This site on Rickettsia typhi thioredoxin poses a mixed chemical problem: a tryptophan, isoleucines and prolines lie among acidic side chains, an arginine and exposed loop backbone. A binder has to cover the nonpolar surface without stranding the polar groups beside it.

Target sequence: MVNNVTDISFKNEVLESDLPVIVDFWAEWCGPCKMLIPIIDEISKELQDKVKVLKMNIDENPKTPSEYGVRSIPTIMLFKNGEQKDTKIGLQQKKSLLDWINKSI

Starting minibinder, 92 residues: DNRVISRKRMGEALAAIRDFLVSKAPEHREEIAFHIDVAYDHMTSLEGVTIDEKTEMARILLRSLGKEYGITNKKDIEKAAQAFREVLKNPN

All structures and binding outcomes here come from prediction, not measurement. The binder meets the target with its second and third helices, and each variant is compared with the working design, the best so far.

## Lysine at 65

Binder Leu65, on helix 3, rests against target Asp59. Once lysine is introduced in its place, the predicted interaction weakens sharply. No reliable bound arrangement emerges, suggesting that an opposite charge cannot replace leucine's packing.

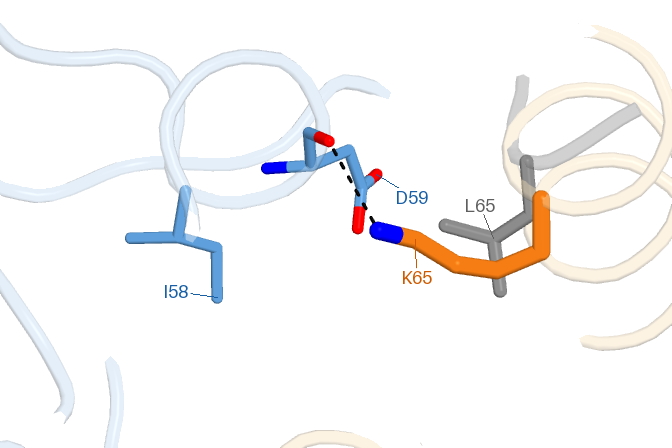
Lysine in place of Leu65 near target Ile58 and Asp59, with the old side chain gray, the new one orange and target residues blue. Here and below, any dashes link polar atoms that lie close in one sampled model; a bond that most other predictions lack is treated as absent in the text.

## Tyrosine at 34, phenylalanine at 37

Tyrosine stands in place of Phe34, which contacts target Ile58, Pro62, Pro65 and Ser66, and phenylalanine in place of Asp37, which grazes target Arg71. Against the working design, this variant is predicted to bind far more weakly. Its placement is uncertain, and neither substitution can be blamed alone.

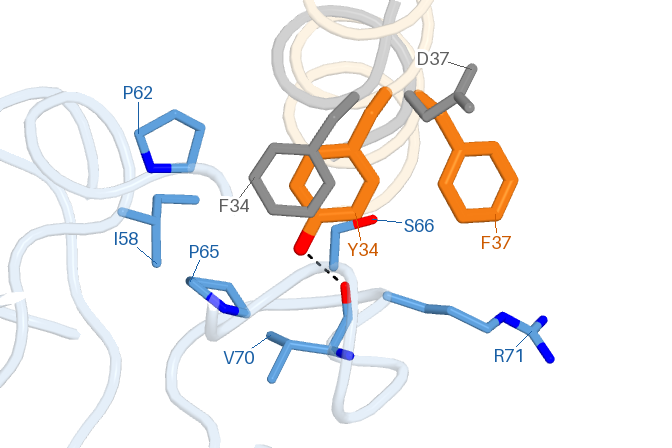
Tyrosine in place of Phe34 and phenylalanine in place of Asp37, with target Ile58, Pro62, Pro65 and Arg71.

## Glutamate at 37, tyrosine at 68

This variant has glutamate in place of Asp37, near target Arg71, and tyrosine in place of Glu68, beside the like-charged target Glu60. Its affinity is estimated to be lower than the working design's. Glu37 still only brushes Arg71. Tyr68 reaches target Pro62, which binder Phe34 and His35 both leave, so the ring may displace helix 2.

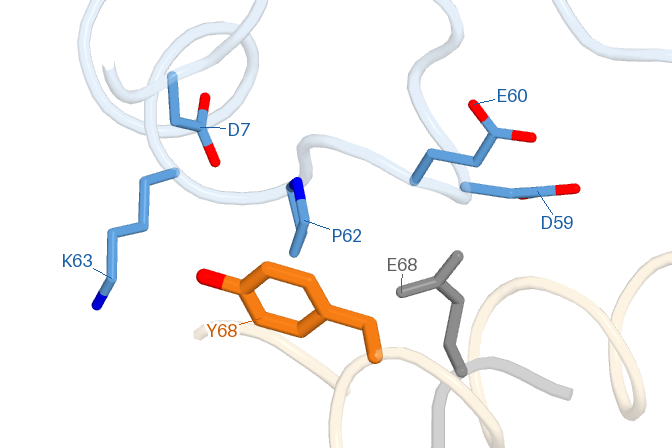
Tyrosine in place of Glu68, with target Asp59, Glu60 and Pro62.

## Lysine at 60

Binder Ile60 lies against target Glu28 and Trp29. All told, with lysine in its place, modelled binding is much weaker. No dependable complex forms, perhaps because covering the tryptophan matters more than pairing with the glutamate.

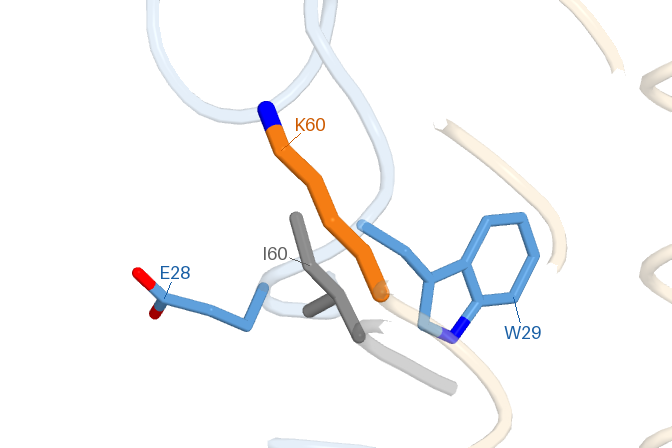
Lysine in place of Ile60, with target Glu28 and Trp29.

## Tyrosine at 38

Binder Val38 sits among target Trp29, Ile58, Arg71 and Ile73. According to the structural model, tyrosine in its place greatly decreases binding. The binder finds no clear seat, probably because the ring is too large for this space.

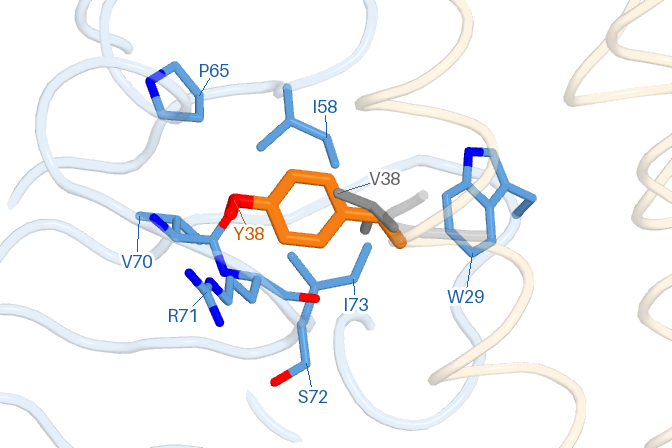
Tyrosine in place of Val38, with target Trp29, Ile58, Arg71 and Ile73.

## Valine at 39, tryptophan at 68

Under evaluation are valine in place of Ala39, which touches target Trp29, and tryptophan in place of Glu68, beside target Glu60. The predicted result is a far looser binder. Val39 keeps its contact, while Trp68 takes target Pro62 and binder Phe34 shifts toward target Gly69, Val70 and Arg71. This echoes Tyr68 and suggests crowding, though valine may contribute.

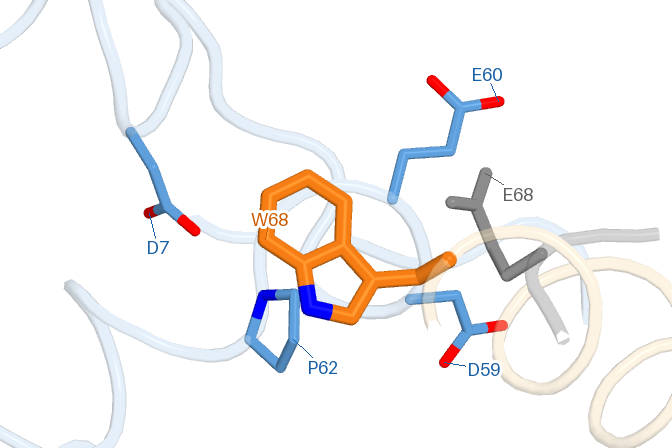
Tryptophan in place of Glu68, with target Asp59, Glu60 and Pro62.

## Tyrosine at 61

Binder Leu61 also leans on target Trp29. With tyrosine in its place, the computed interaction weakens greatly. The complex is poorly defined, and a rigid ring plausibly fits badly beside the tryptophan.

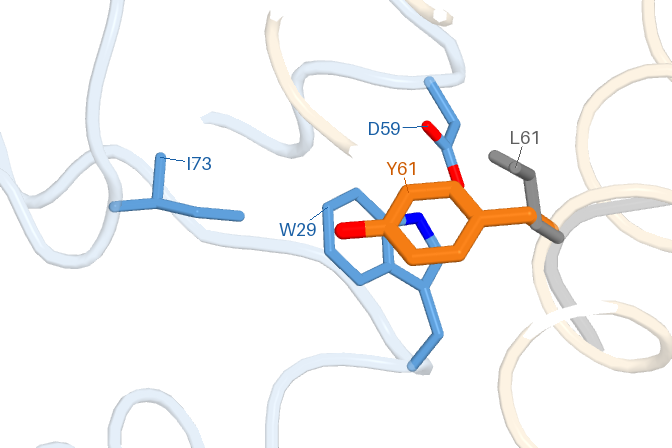
Tyrosine in place of Leu61, laid onto the earlier design's pose, with target Trp29, Asp59 and Ile73.

## Glutamine at 31

Glutamine in place of Glu31 removes a charge next to target Pro62. Compared with the working design, the variant is expected to bind far more weakly. No trustworthy pose results, and the contacts do not explain so large an effect.

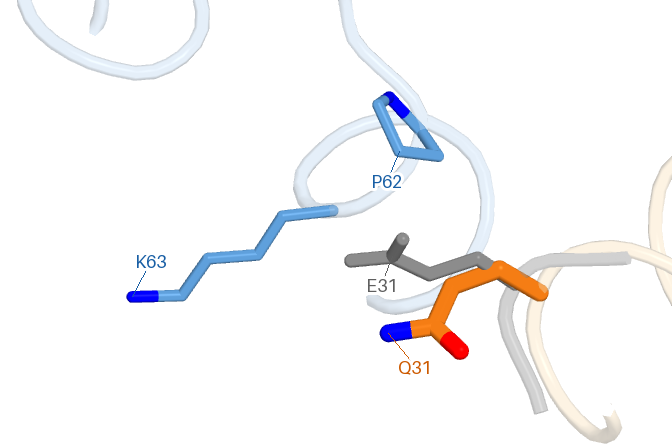
Glutamine in place of Glu31, with target Pro62 and Lys63.

## Glycine at 39

Glycine in place of Ala39 removes the methyl group touching target Trp29. Estimated affinity falls far below the working design's. Docking becomes uncertain, possibly because glycine both gives up packing and loosens the helix.

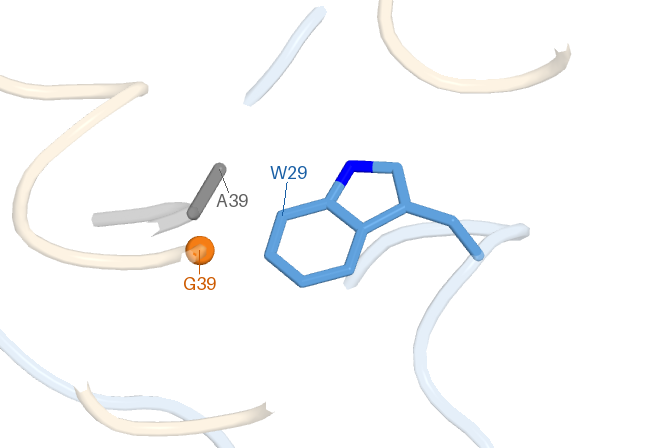
Glycine in place of Ala39, with target Trp29.

## Tryptophan at 34

Tryptophan in place of Phe34 enlarges the ring facing target Ile58, Pro62, Pro65 and Ser66. All told, the variant is predicted to bind much more strongly, and it becomes the working design. Trp34 keeps those contacts and adds a hydrogen bond to the backbone of target Val70. The likely advantage is the indole NH, a donor that phenylalanine lacks.

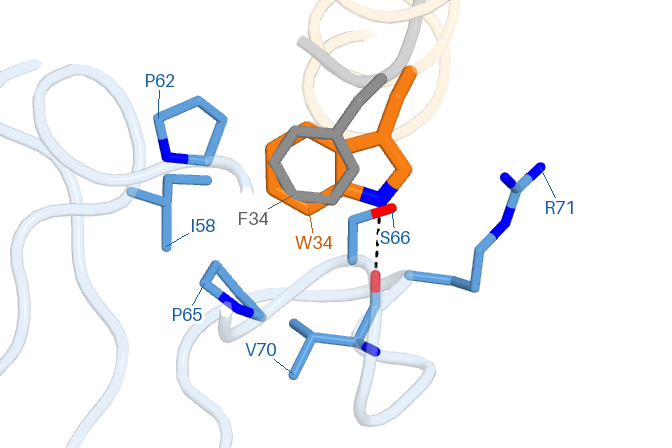
Tryptophan in place of Phe34, with target Ile58, Pro62, Pro65, Ser66 and Val70.

## Arginine at 61, isoleucine at 65

Arginine goes in place of Leu61, on target Trp29, and isoleucine in place of Leu65, on target Asp59. According to the model, the pair greatly decreases binding. Both contacts persist and binder Asp41 gains a salt bridge to target Arg71, but binder Val38 leaves target Ile58 and Ile73, and binder Ala39 leaves Trp29. Lost nonpolar packing may outweigh the polar gains.

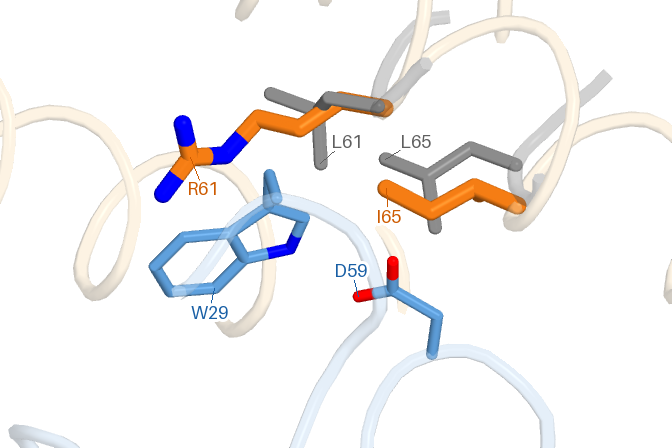
Arginine in place of Leu61 and isoleucine in place of Leu65, with target Trp29 and Asp59.

## Tyrosine at 65

Next is tyrosine in place of Leu65, the neighbor of target Asp59, and the modelled binder is far looser than the working design. It adopts no convincing pose. As with lysine, the position seems to prefer leucine's compact, nonpolar shape.

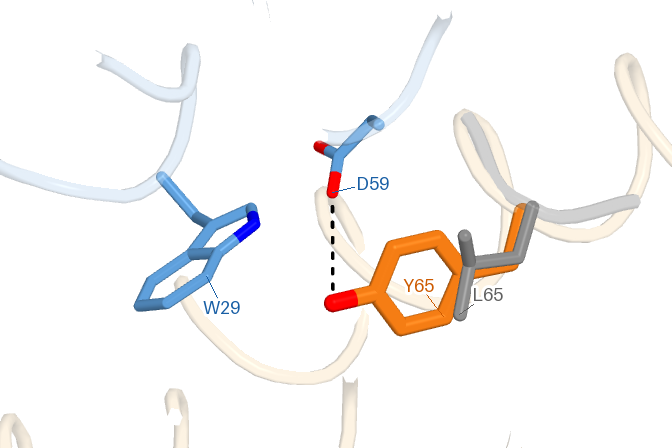
Tyrosine in place of Leu65, with target Trp29 and Asp59.

## Phenylalanine at 42, tyrosine at 61

Binder His42 touches target Trp29, Cys30 and Pro32 and hydrogen-bonds to the target's Ile73 backbone, while binder Leu61 touches Trp29. Once phenylalanine stands in place of His42 and tyrosine in place of Leu61, the predicted interaction weakens severely. No reliable complex remains. Tyr61 was already costly alone, so the effect of Phe42 is unresolved.

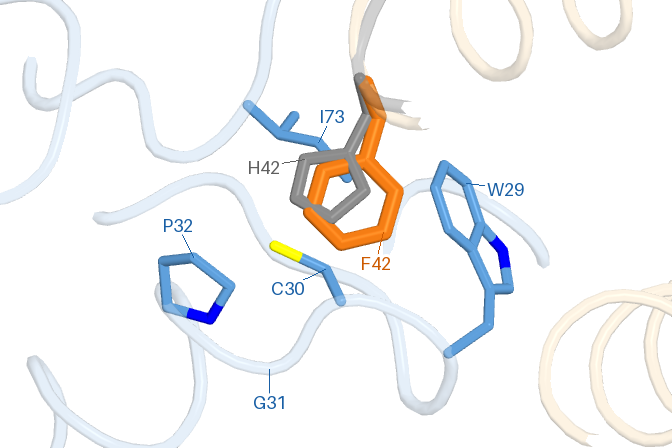
Phenylalanine in place of His42, laid onto the earlier design's pose, with target Trp29, Cys30, Pro32 and Ile73.

## Isoleucine at 38, arginine at 65

Isoleucine goes in place of Val38, now against target Ile58, Arg71 and Ile73, and arginine in place of Leu65, against target Asp59. Relative to the working design, computed binding is far weaker. Ile38 adds target Trp29 and Val70, and Arg65 hydrogen-bonds to the Asp59 backbone. However, binder His35 loses Asp59 and binder His42 its backbone bond, suggesting that added bulk disturbs neighboring contacts.

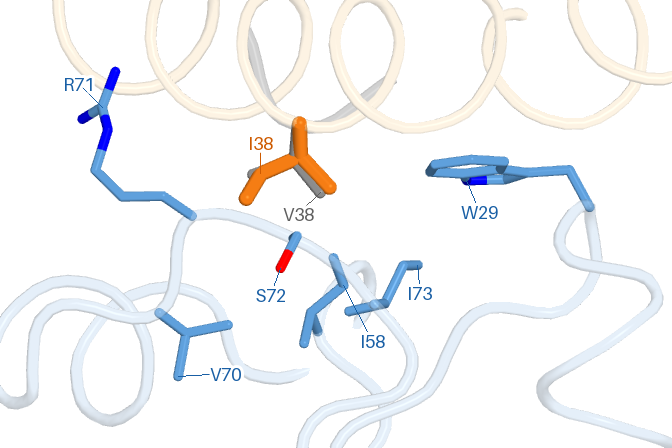
Isoleucine in place of Val38, with target Trp29, Ile58, Val70, Arg71 and Ile73.

## Histidine at 65, aspartate at 68

This variant carries histidine in place of Leu65, at target Asp59, and aspartate in place of Glu68, at target Glu60. Its estimated affinity is much lower than the working design's. His65 hydrogen-bonds to Asp59, while Asp68 makes no lasting contact. The new bond apparently cannot repay what the pair gives up.

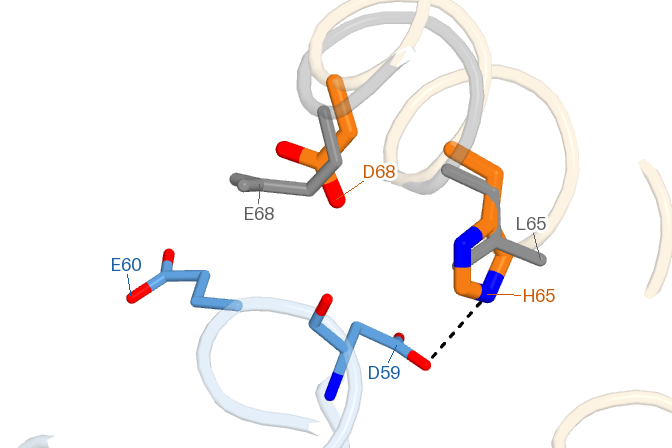
Histidine in place of Leu65 and aspartate in place of Glu68, with target Asp59 and Glu60.

## Tryptophan at 57

Binder Met57 lies against target Trp29. Overall, with tryptophan in its place, predicted binding is much weaker. The model cannot place the binder confidently, and a bulky indole probably cannot fit where flexible methionine does.

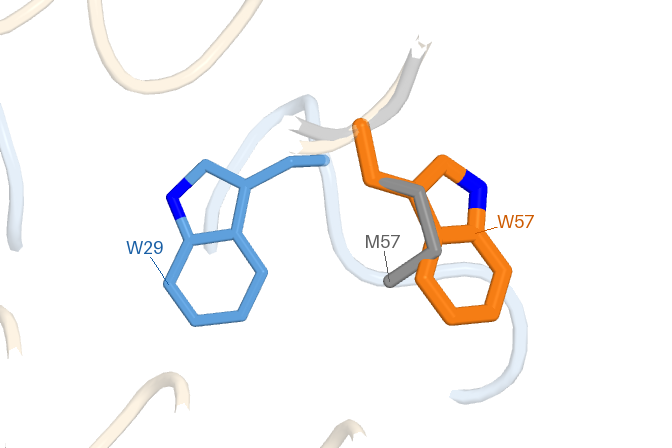
Tryptophan in place of Met57, with target Trp29.

## Isoleucine at 34

Binder Trp34 covers target Ile58, Pro62, Pro65 and Ser66 and bonds to the target's Val70 backbone. In the model, isoleucine in its place greatly decreases binding. No settled pose appears, suggesting that hydrophobicity without a broad ring is insufficient.

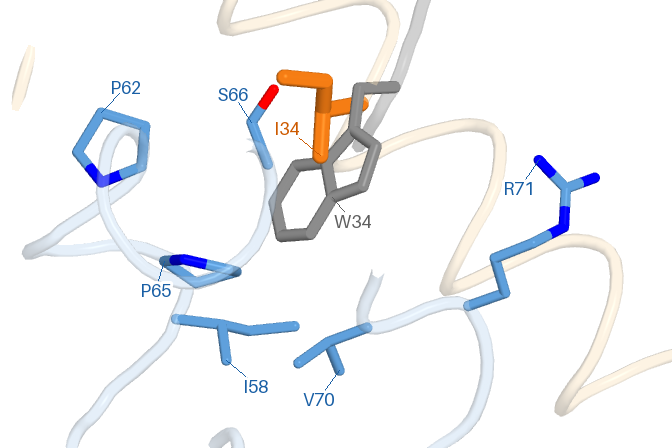
Isoleucine in place of Trp34, with target Ile58, Pro62, Pro65, Ser66 and Val70.

## Aspartate at 31, phenylalanine at 61

Here aspartate stands in place of Glu31, on target Pro62, and phenylalanine in place of Leu61, on target Trp29. The expected result is a far looser binder. Asp31 scarcely reaches Pro62, and Phe61 keeps Trp29 while binder Met57 loses it. Either the shortened reach or crowding at the tryptophan could be responsible.

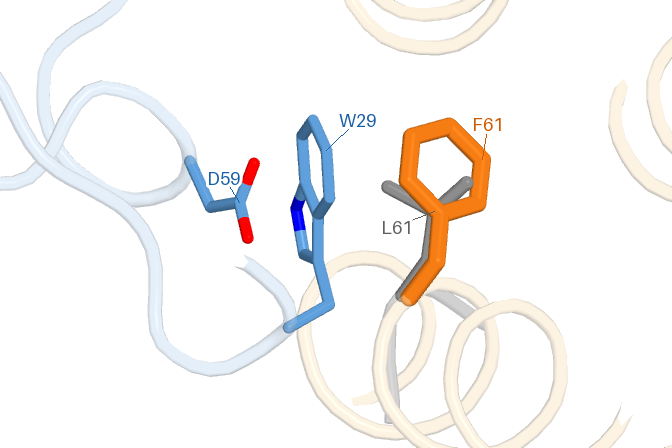
Phenylalanine in place of Leu61, with target Trp29 and Asp59.

## Leucine at 31, threonine at 68

Leucine goes in place of Glu31, on target Pro62, and threonine in place of Glu68, beside target Glu60. Once both are introduced, the predicted interaction strengthens, and they are carried forward. Leu31 contacts target Pro62 and Lys63, while Thr68 touches Pro62 and hydrogen-bonds to the target's Asp59 backbone. Binder His35 gains hydrogen bonds to Asp59 and the backbone of target Ile58, although binder Val38 leaves Ile58 and binder His42 loses its backbone bond. Relieved charge repulsion and better packing may both help, but neither substitution is tested alone.

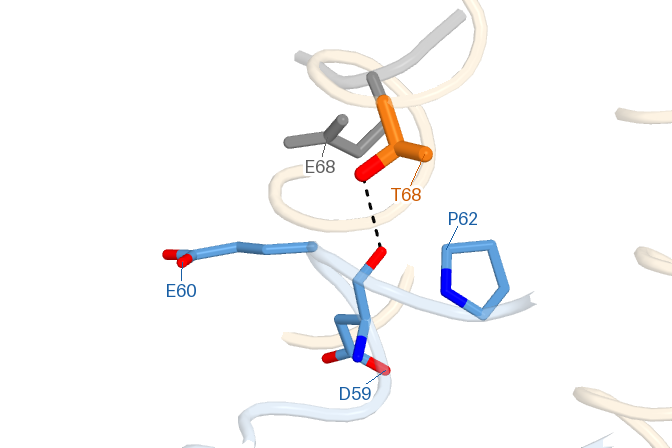
Threonine in place of Glu68, with target Asp59, Glu60 and Pro62.

## What the target wants

The best design overall carries Leu31, Trp34 and Thr68. It has a confidently modelled interface and is predicted to bind far better than the start.

Final sequence: DNRVISRKRMGEALAAIRDFLVSKAPEHRELIAWHIDVAYDHMTSLEGVTIDEKTEMARILLRSLGKTYGITNKKDIEKAAQAFREVLKNPN

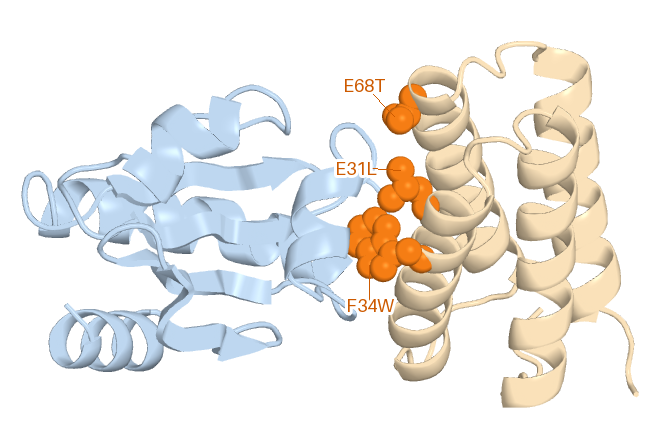
The final complex, target pale blue and binder pale orange, with side chains that differ from the start as orange spheres.

The predictions most clearly favor tryptophan at binder position 34, covering the target's Ile58 and proline patch while bonding to its Val70 backbone. Around target Trp29, they favor keeping binder Ala39, Met57, Ile60 and Leu61, with a small valine at 38 and leucine at 65 nearby. Binder His35 and His42 contribute broad contacts, and binder Asp37 a salt bridge to target Arg71, though none is varied alone. Near target Pro62, leucine at 31 and threonine at 68 are favored as a pair.

The predictions disfavor trading nonpolar side chains at 60 or 65 for positive ones, despite the nearby acids. They also disfavor glycine at 39, glutamine at 31, isoleucine at 34, and large rings at 38, 57, 61, 65 and probably 68.